# Reshaping a minibinder for a bacterial cytoskeletal protein

The target is a polymer-forming cytoskeletal protein from bacteria, possibly a single domain of it. The site spans several strands and neighbouring loops, mixing hydrophobic side chains with polar and charged ones.

Target sequence: MIDGTYKIQMDSPVGAKEGTAVLITSGEKLTGSLTAMGVQIDIENGKVTDNSFTFGGKLESFVGPVIFAVGGSVEGDTIQGIAHIANRDFVFTGTRE

The binder has 63 residues and meets the site mainly through its first helix, with some help from its second.

Starting binder sequence: SREAEIESTEMKIFVLEVLIDQLEDQIEEAGGEETEEKKRKERKAKIYKKMLKTFEEILAELQ

Computed backbone of the complex, before any changes:
């Protein structure tokens, strides 16, 4: 089951960062939101297959939007995956609260 | 607050770093010909690099 609120950790150019992901499934669709560094972003075009998921998003920044895409999976209470932000990949892990 | 300023500055640095990488990839893909579009991307990358240095200095002062 993918549904839940997750505490996420991701290494970044500015150090390890913590955030929160709220994931909600309905059939093969995934919705929800991400919160990190004081910013909340709605999940876009989320899809689910078994315990795996993909979604996109847009970070509004001081120099314009930054597009990102995420792919990952949930195993029990753990979540893991890769965030592709602009042209860079970042690995994340987390746990269900 | 100071913590909010640190987070805001870190977000700007993060954004600039990923966008600079993206611009440099696009400049490389354009090849050796100096089109107007390539020149525009080169100028934008230089501006972002200057901004990045400024925000890195600001972050150092906040920490």

All structures and outcomes here are computed predictions, and none is a laboratory measurement. Each design makes replacements in the binder and is compared with the parent sequence, meaning the best design up to that point.

## I13W

Does I13W make the binder less sticky toward the target?

Prediction: Yes, it is expected to be far less sticky.

In the first helix, binder I13 rests against target V14. With tryptophan there, the binder cannot be placed reliably. The large indole may not fit where a compact aliphatic group does.

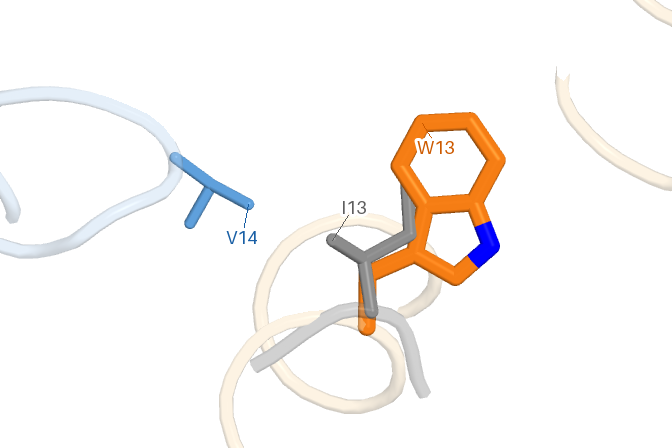
I13W beside target V14, overlaid on the parent's pose, with the old side chain gray, the new one orange and the target blue. The close-ups each come from a single predicted structure, whose polar contacts are dashed; the text goes by what most predictions agree on, which may be fewer bonds.

## V18D

In what direction, if any, does V18D move binding?

Prediction: Modelled binding moves sharply downward.

Binder V18 sits against target A86, R88 and F90, and the aspartate design has no dependable bound arrangement. Despite the nearby arginine, burying a charge beside alanine and phenylalanine probably costs too much.

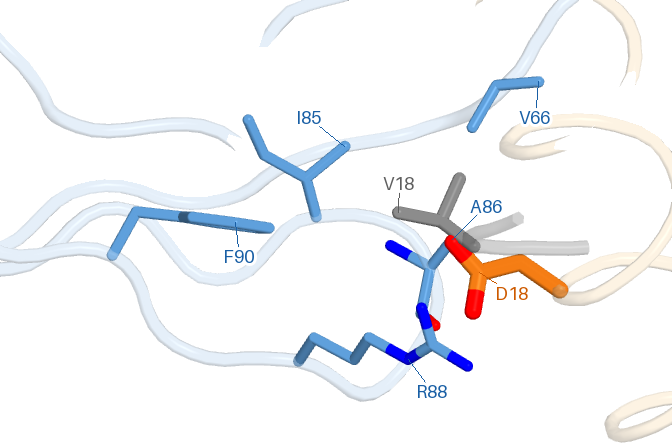
V18D among target V66, I85, A86, R88 and F90.

## L19F

What does L19F do to complex formation?

Prediction: Complex formation is predicted to be disfavoured.

Binder L19 touches target V66, and phenylalanine also reaches target V63 and G64. Elsewhere, binder V18 loses target A86 and F90, and binder E17 loses its salt bridge to target R88. The ring seems to gain its contacts by nudging the helix out of place.

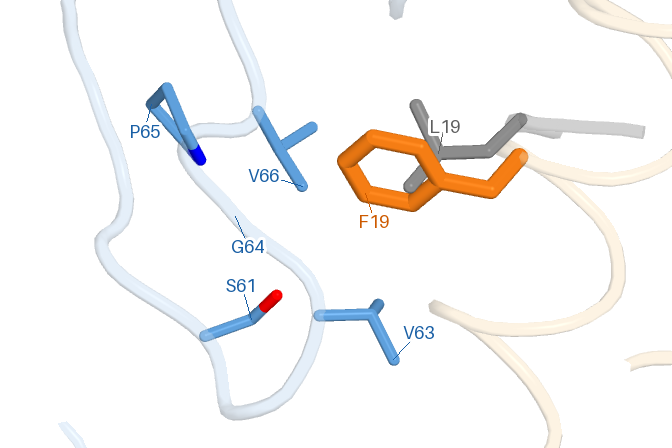
L19F near target S61, V63, G64, P65 and V66.

## E10R

Is E10R likely to harm binding?

Prediction: Yes, it is predicted to be very harmful.

Binder E10 lies against target V14 and forms a salt bridge with target K17. Arginine reverses the charge, and no convincing complex emerges. Attraction to the lysine has presumably become repulsion.

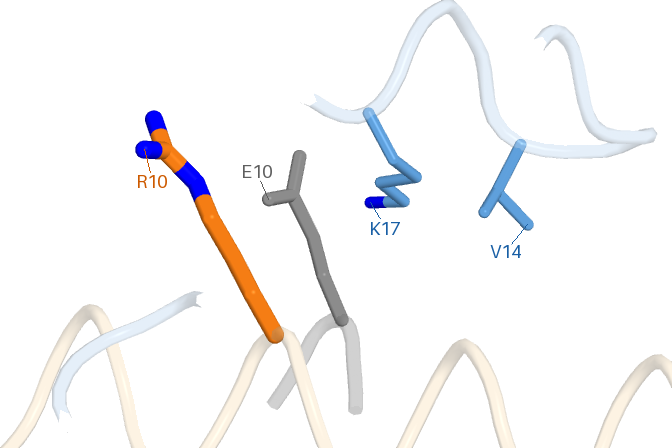
E10R with target V14 and K17.

## V18L

With V18L, does the binder become less sticky?

Prediction: Yes, its computed grip is much weaker.

Leucine keeps the position hydrophobic, yet the binder's placement becomes uncertain. Together with V18D, this suggests that the space by target A86, R88 and F90 selects for size and shape as well as nonpolar character.

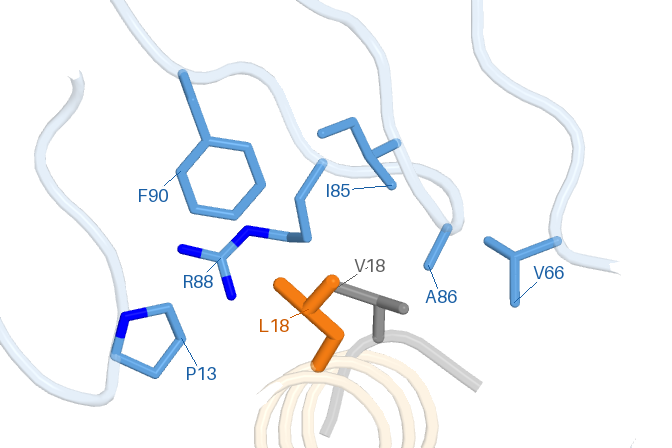
V18L among target P13, V66, I85, A86, R88 and F90.

## F14Y

Which way, if any, does F14Y shift binding?

Prediction: Predicted binding falls steeply.

Binder F14 nestles among target S12, P13, I85 and F90, at the centre of the interface. Tyrosine adds only a hydroxyl, but leaves no trustworthy bound structure. This largely nonpolar pocket may offer that group neither room nor a hydrogen-bond partner.

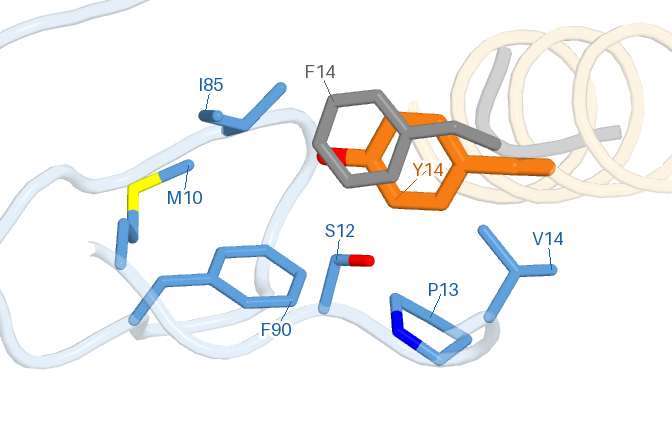
F14Y among target M10, S12, P13, V14, I85 and F90.

## E57K

How does E57K affect complex formation?

Prediction: Complex formation is predicted to be favoured.

Neither residue at this second-helix position keeps in contact with the target, and binder E17 even loses its salt bridge to target R88. The contacts do not explain the gain, though altered overall charge might contribute. E57K joins the parent sequence.

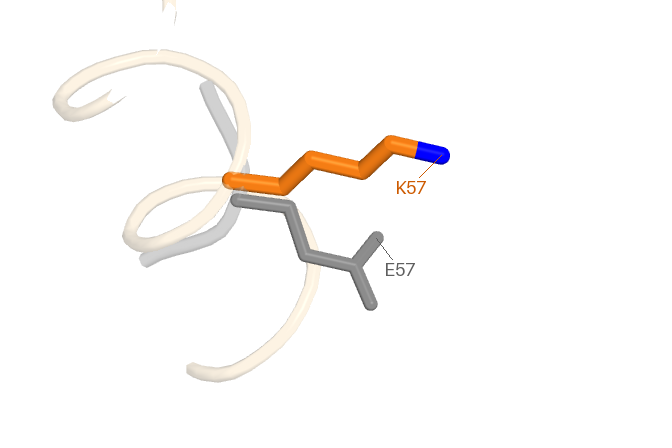
E57K, with no target residue close enough to draw.

## K12L+V15I

Is K12L+V15I likely to hurt binding?

Prediction: Yes, severe harm is expected.

In the parent sequence, binder K12 leans on target F62 and binder V15 on target S61, both in one loop. The double replacement cannot be positioned with confidence. Crowding of that loop is plausible, but the effects of the two changes cannot be separated.

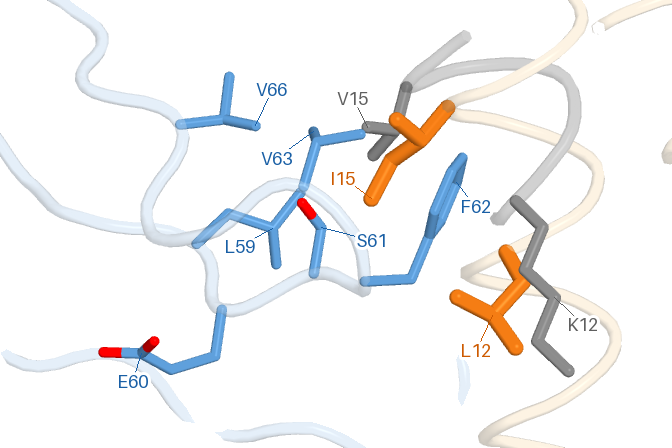
K12L+V15I beside target L59, S61, F62, V63 and V66.

## E10P

Does E10P loosen the binder's hold?

Prediction: Yes, the modelled hold is far looser.

No reliable complex is found. Proline removes the charge that pairs with target K17, and it lacks the backbone hydrogen-bond donor a helix needs. Either defect could matter.

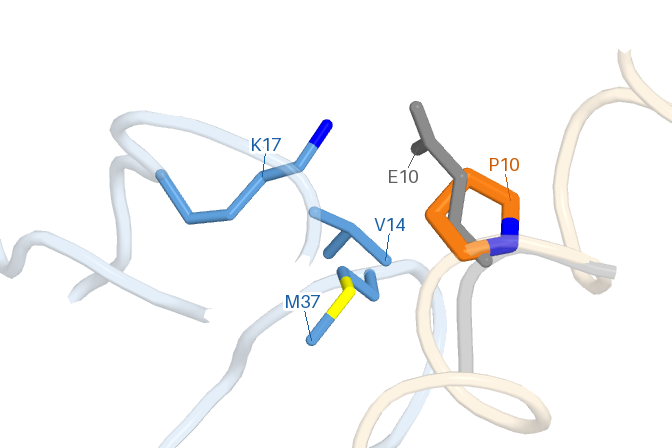
E10P overlaid on the parent's pose, with target V14, K17 and M37.

## F14A+Q22E

In what direction, if any, does F14A+Q22E move binding?

Prediction: Computed binding moves far downward.

Binder A14 touches target P13 and V14, giving up the ring's contacts with target S12, I85 and F90. Binder E22 stays against target A86 and N87 but lacks the hydrogen bond that glutamine makes to the latter. Binder E10 also slips off target V14, and binder L19 off target V66. An emptied pocket is a reasonable suspect, although neither replacement is tested alone.

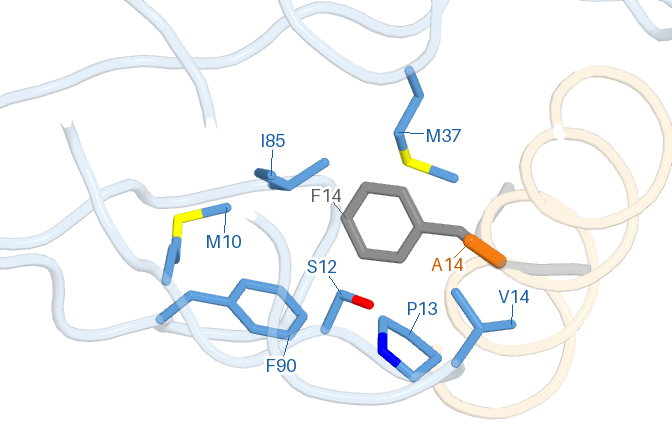
F14A among target M10, S12, P13, V14, I85 and F90.

## E7D+E56K

What happens to complex formation with E7D+E56K?

Prediction: Complex formation is expected to be favoured.

Binder D7 keeps both the negative charge of glutamate and its contact with target M37. Binder position 56, in the second helix, has no lasting target contact before or after. The contacts offer no clear explanation, and neither replacement can take sole credit. Both enter the parent sequence alongside E57K.

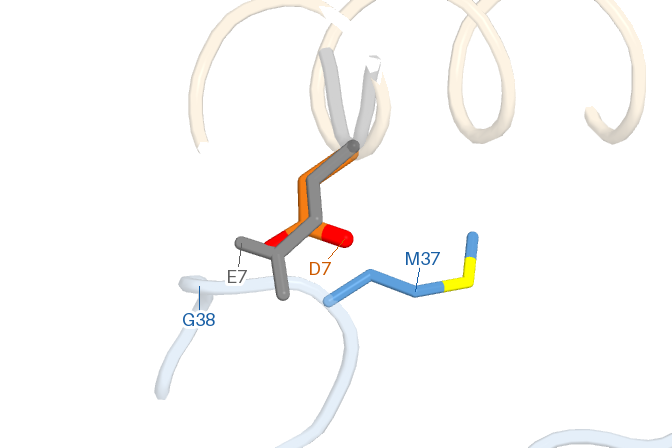
E7D beside target M37 and G38.

## E10W

Is E10W likely to be harmful to binding?

Prediction: Yes, a large loss is predicted.

Tryptophan lies against target V14 and K17 but cannot form the salt bridge. Farther along the helix, binder Q22 and D25 lose their hydrogen bonds to target N87. Arginine, proline and tryptophan all remove the negative charge at binder position 10, which suggests that this charge matters.

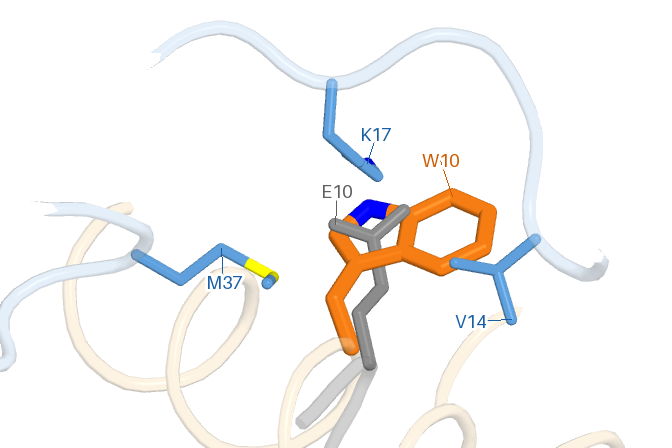
E10W with target V14, K17 and M37.

## L19V

Is the L19V design less sticky toward the target?

Prediction: No, it is modelled as about equally sticky.

Leucine sits against target V66, whereas valine only grazes target V63 and V66. Set beside L19F, this suggests that the position tolerates shrinking better than added bulk. The parent sequence keeps leucine.

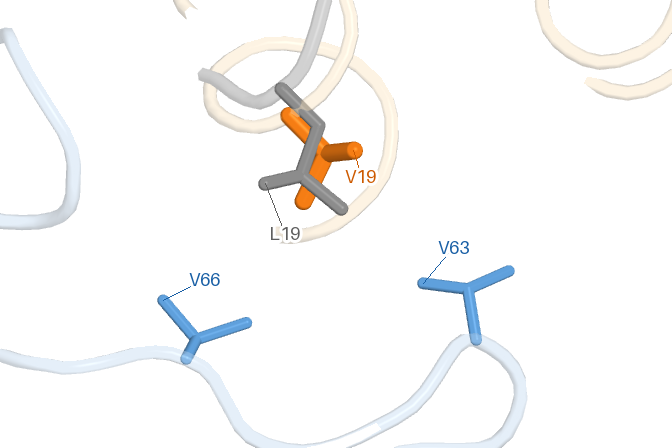
L19V near target V63 and V66.

## I13E+F14I

Which way, if any, does I13E+F14I move binding?

Prediction: Expected binding drops a long way.

The model cannot settle on a placement for this design. Glutamate puts a charge where binder I13 meets target V14, while isoleucine replaces the ring that reaches target I85 and F90. Either change, or both, could be responsible.

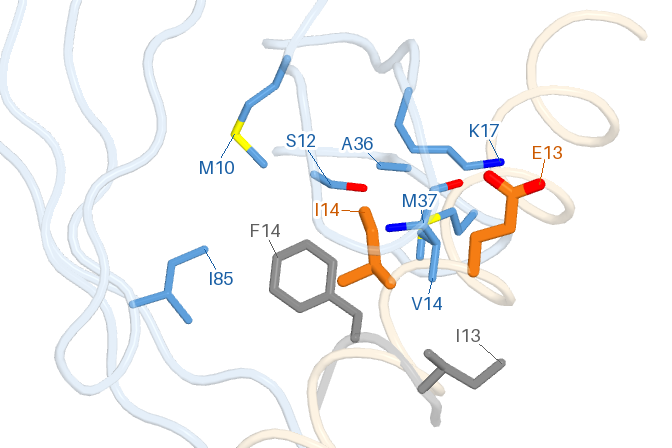
I13E+F14I overlaid on the parent's pose, with target M10, S12, V14, K17, M37 and I85.

## V15L

How does V15L affect complex formation?

Prediction: Complex formation is computed to be disfavoured.

Leucine trades valine's contact with target S61 for target L59 and V66. Binder L19 shifts from target V66 to V63, binder M11 loses target V39, and binder Q22 loses its hydrogen bond to target N87. The longer side chain appears to disturb its neighbours' fit.

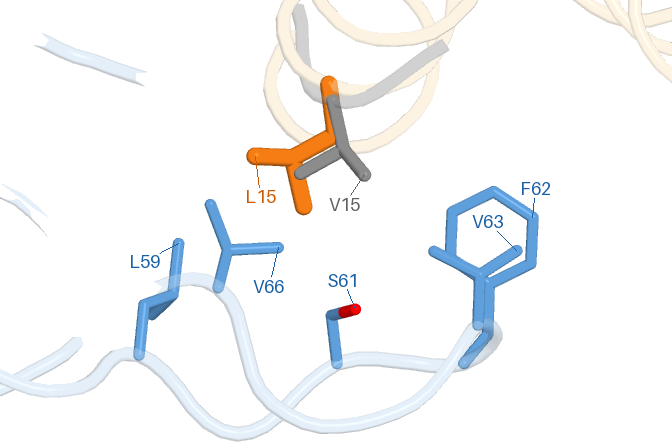
V15L among target L59, S61, F62, V63 and V66.

## E17D

Is E17D likely to harm binding?

Prediction: No, it is predicted to be beneficial.

In the parent sequence, binder E17 touches target P13 without forming a salt bridge. Aspartate keeps that contact and pairs with target R88, although binder Q22 loses its hydrogen bond to target N87. The shorter side chain may hold its carboxylate in a better position for the arginine. E17D is carried forward.

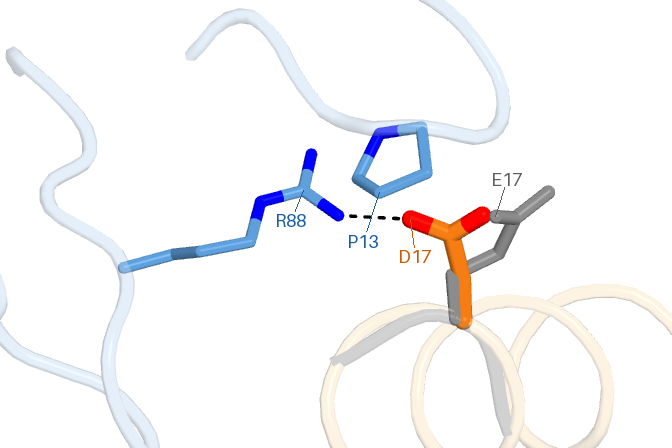
E17D with target P13 and R88.

## E7D+E17D+E56K+E57K

The best design of the series combines these four replacements. It ranks far above the starting binder, and its interface is predicted with confidence.

Final binder sequence: SREAEIDSTEMKIFVLDVLIDQLEDQIEEAGGEETEEKKRKERKAKIYKKMLKTFKKILAELQ

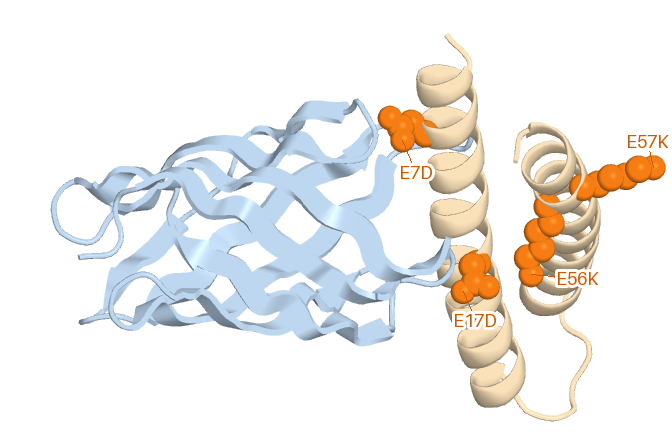
The whole final complex, with the target pale blue, the binder pale orange and the side chains of E7D+E17D+E56K+E57K as orange spheres.

## What this target wants from a binder

The predictions favour a helix with a closely fitted hydrophobic centre. Binder position 14 calls for phenylalanine, set among target M10, S12, P13, I85 and F90. Small valines suit binder positions 15 and 18, and isoleucine suits position 13, while position 19 accepts leucine or valine. Around this centre, binder M11 meets target M37, V39 and L59, and binder K12, L16, Y48 and F55 cover the loop carrying target F62 and V63. None of these surrounding residues is varied alone.

Acidic side chains are favoured on the flanks. Binder E10 pairs with target K17, binder D17 and D21 pair with target R88, and binder D25 hydrogen-bonds to target N87. Away from the interface, lysine is preferred to glutamate at binder position 57, and possibly at 56.

The predictions argue against extra bulk at binder positions 13, 15, 18 and 19, a hydroxyl on the ring at 14, a buried charge at 18, and loss of the acid at 10. At this site, a larger side chain that gains contacts of its own can cost its neighbours theirs.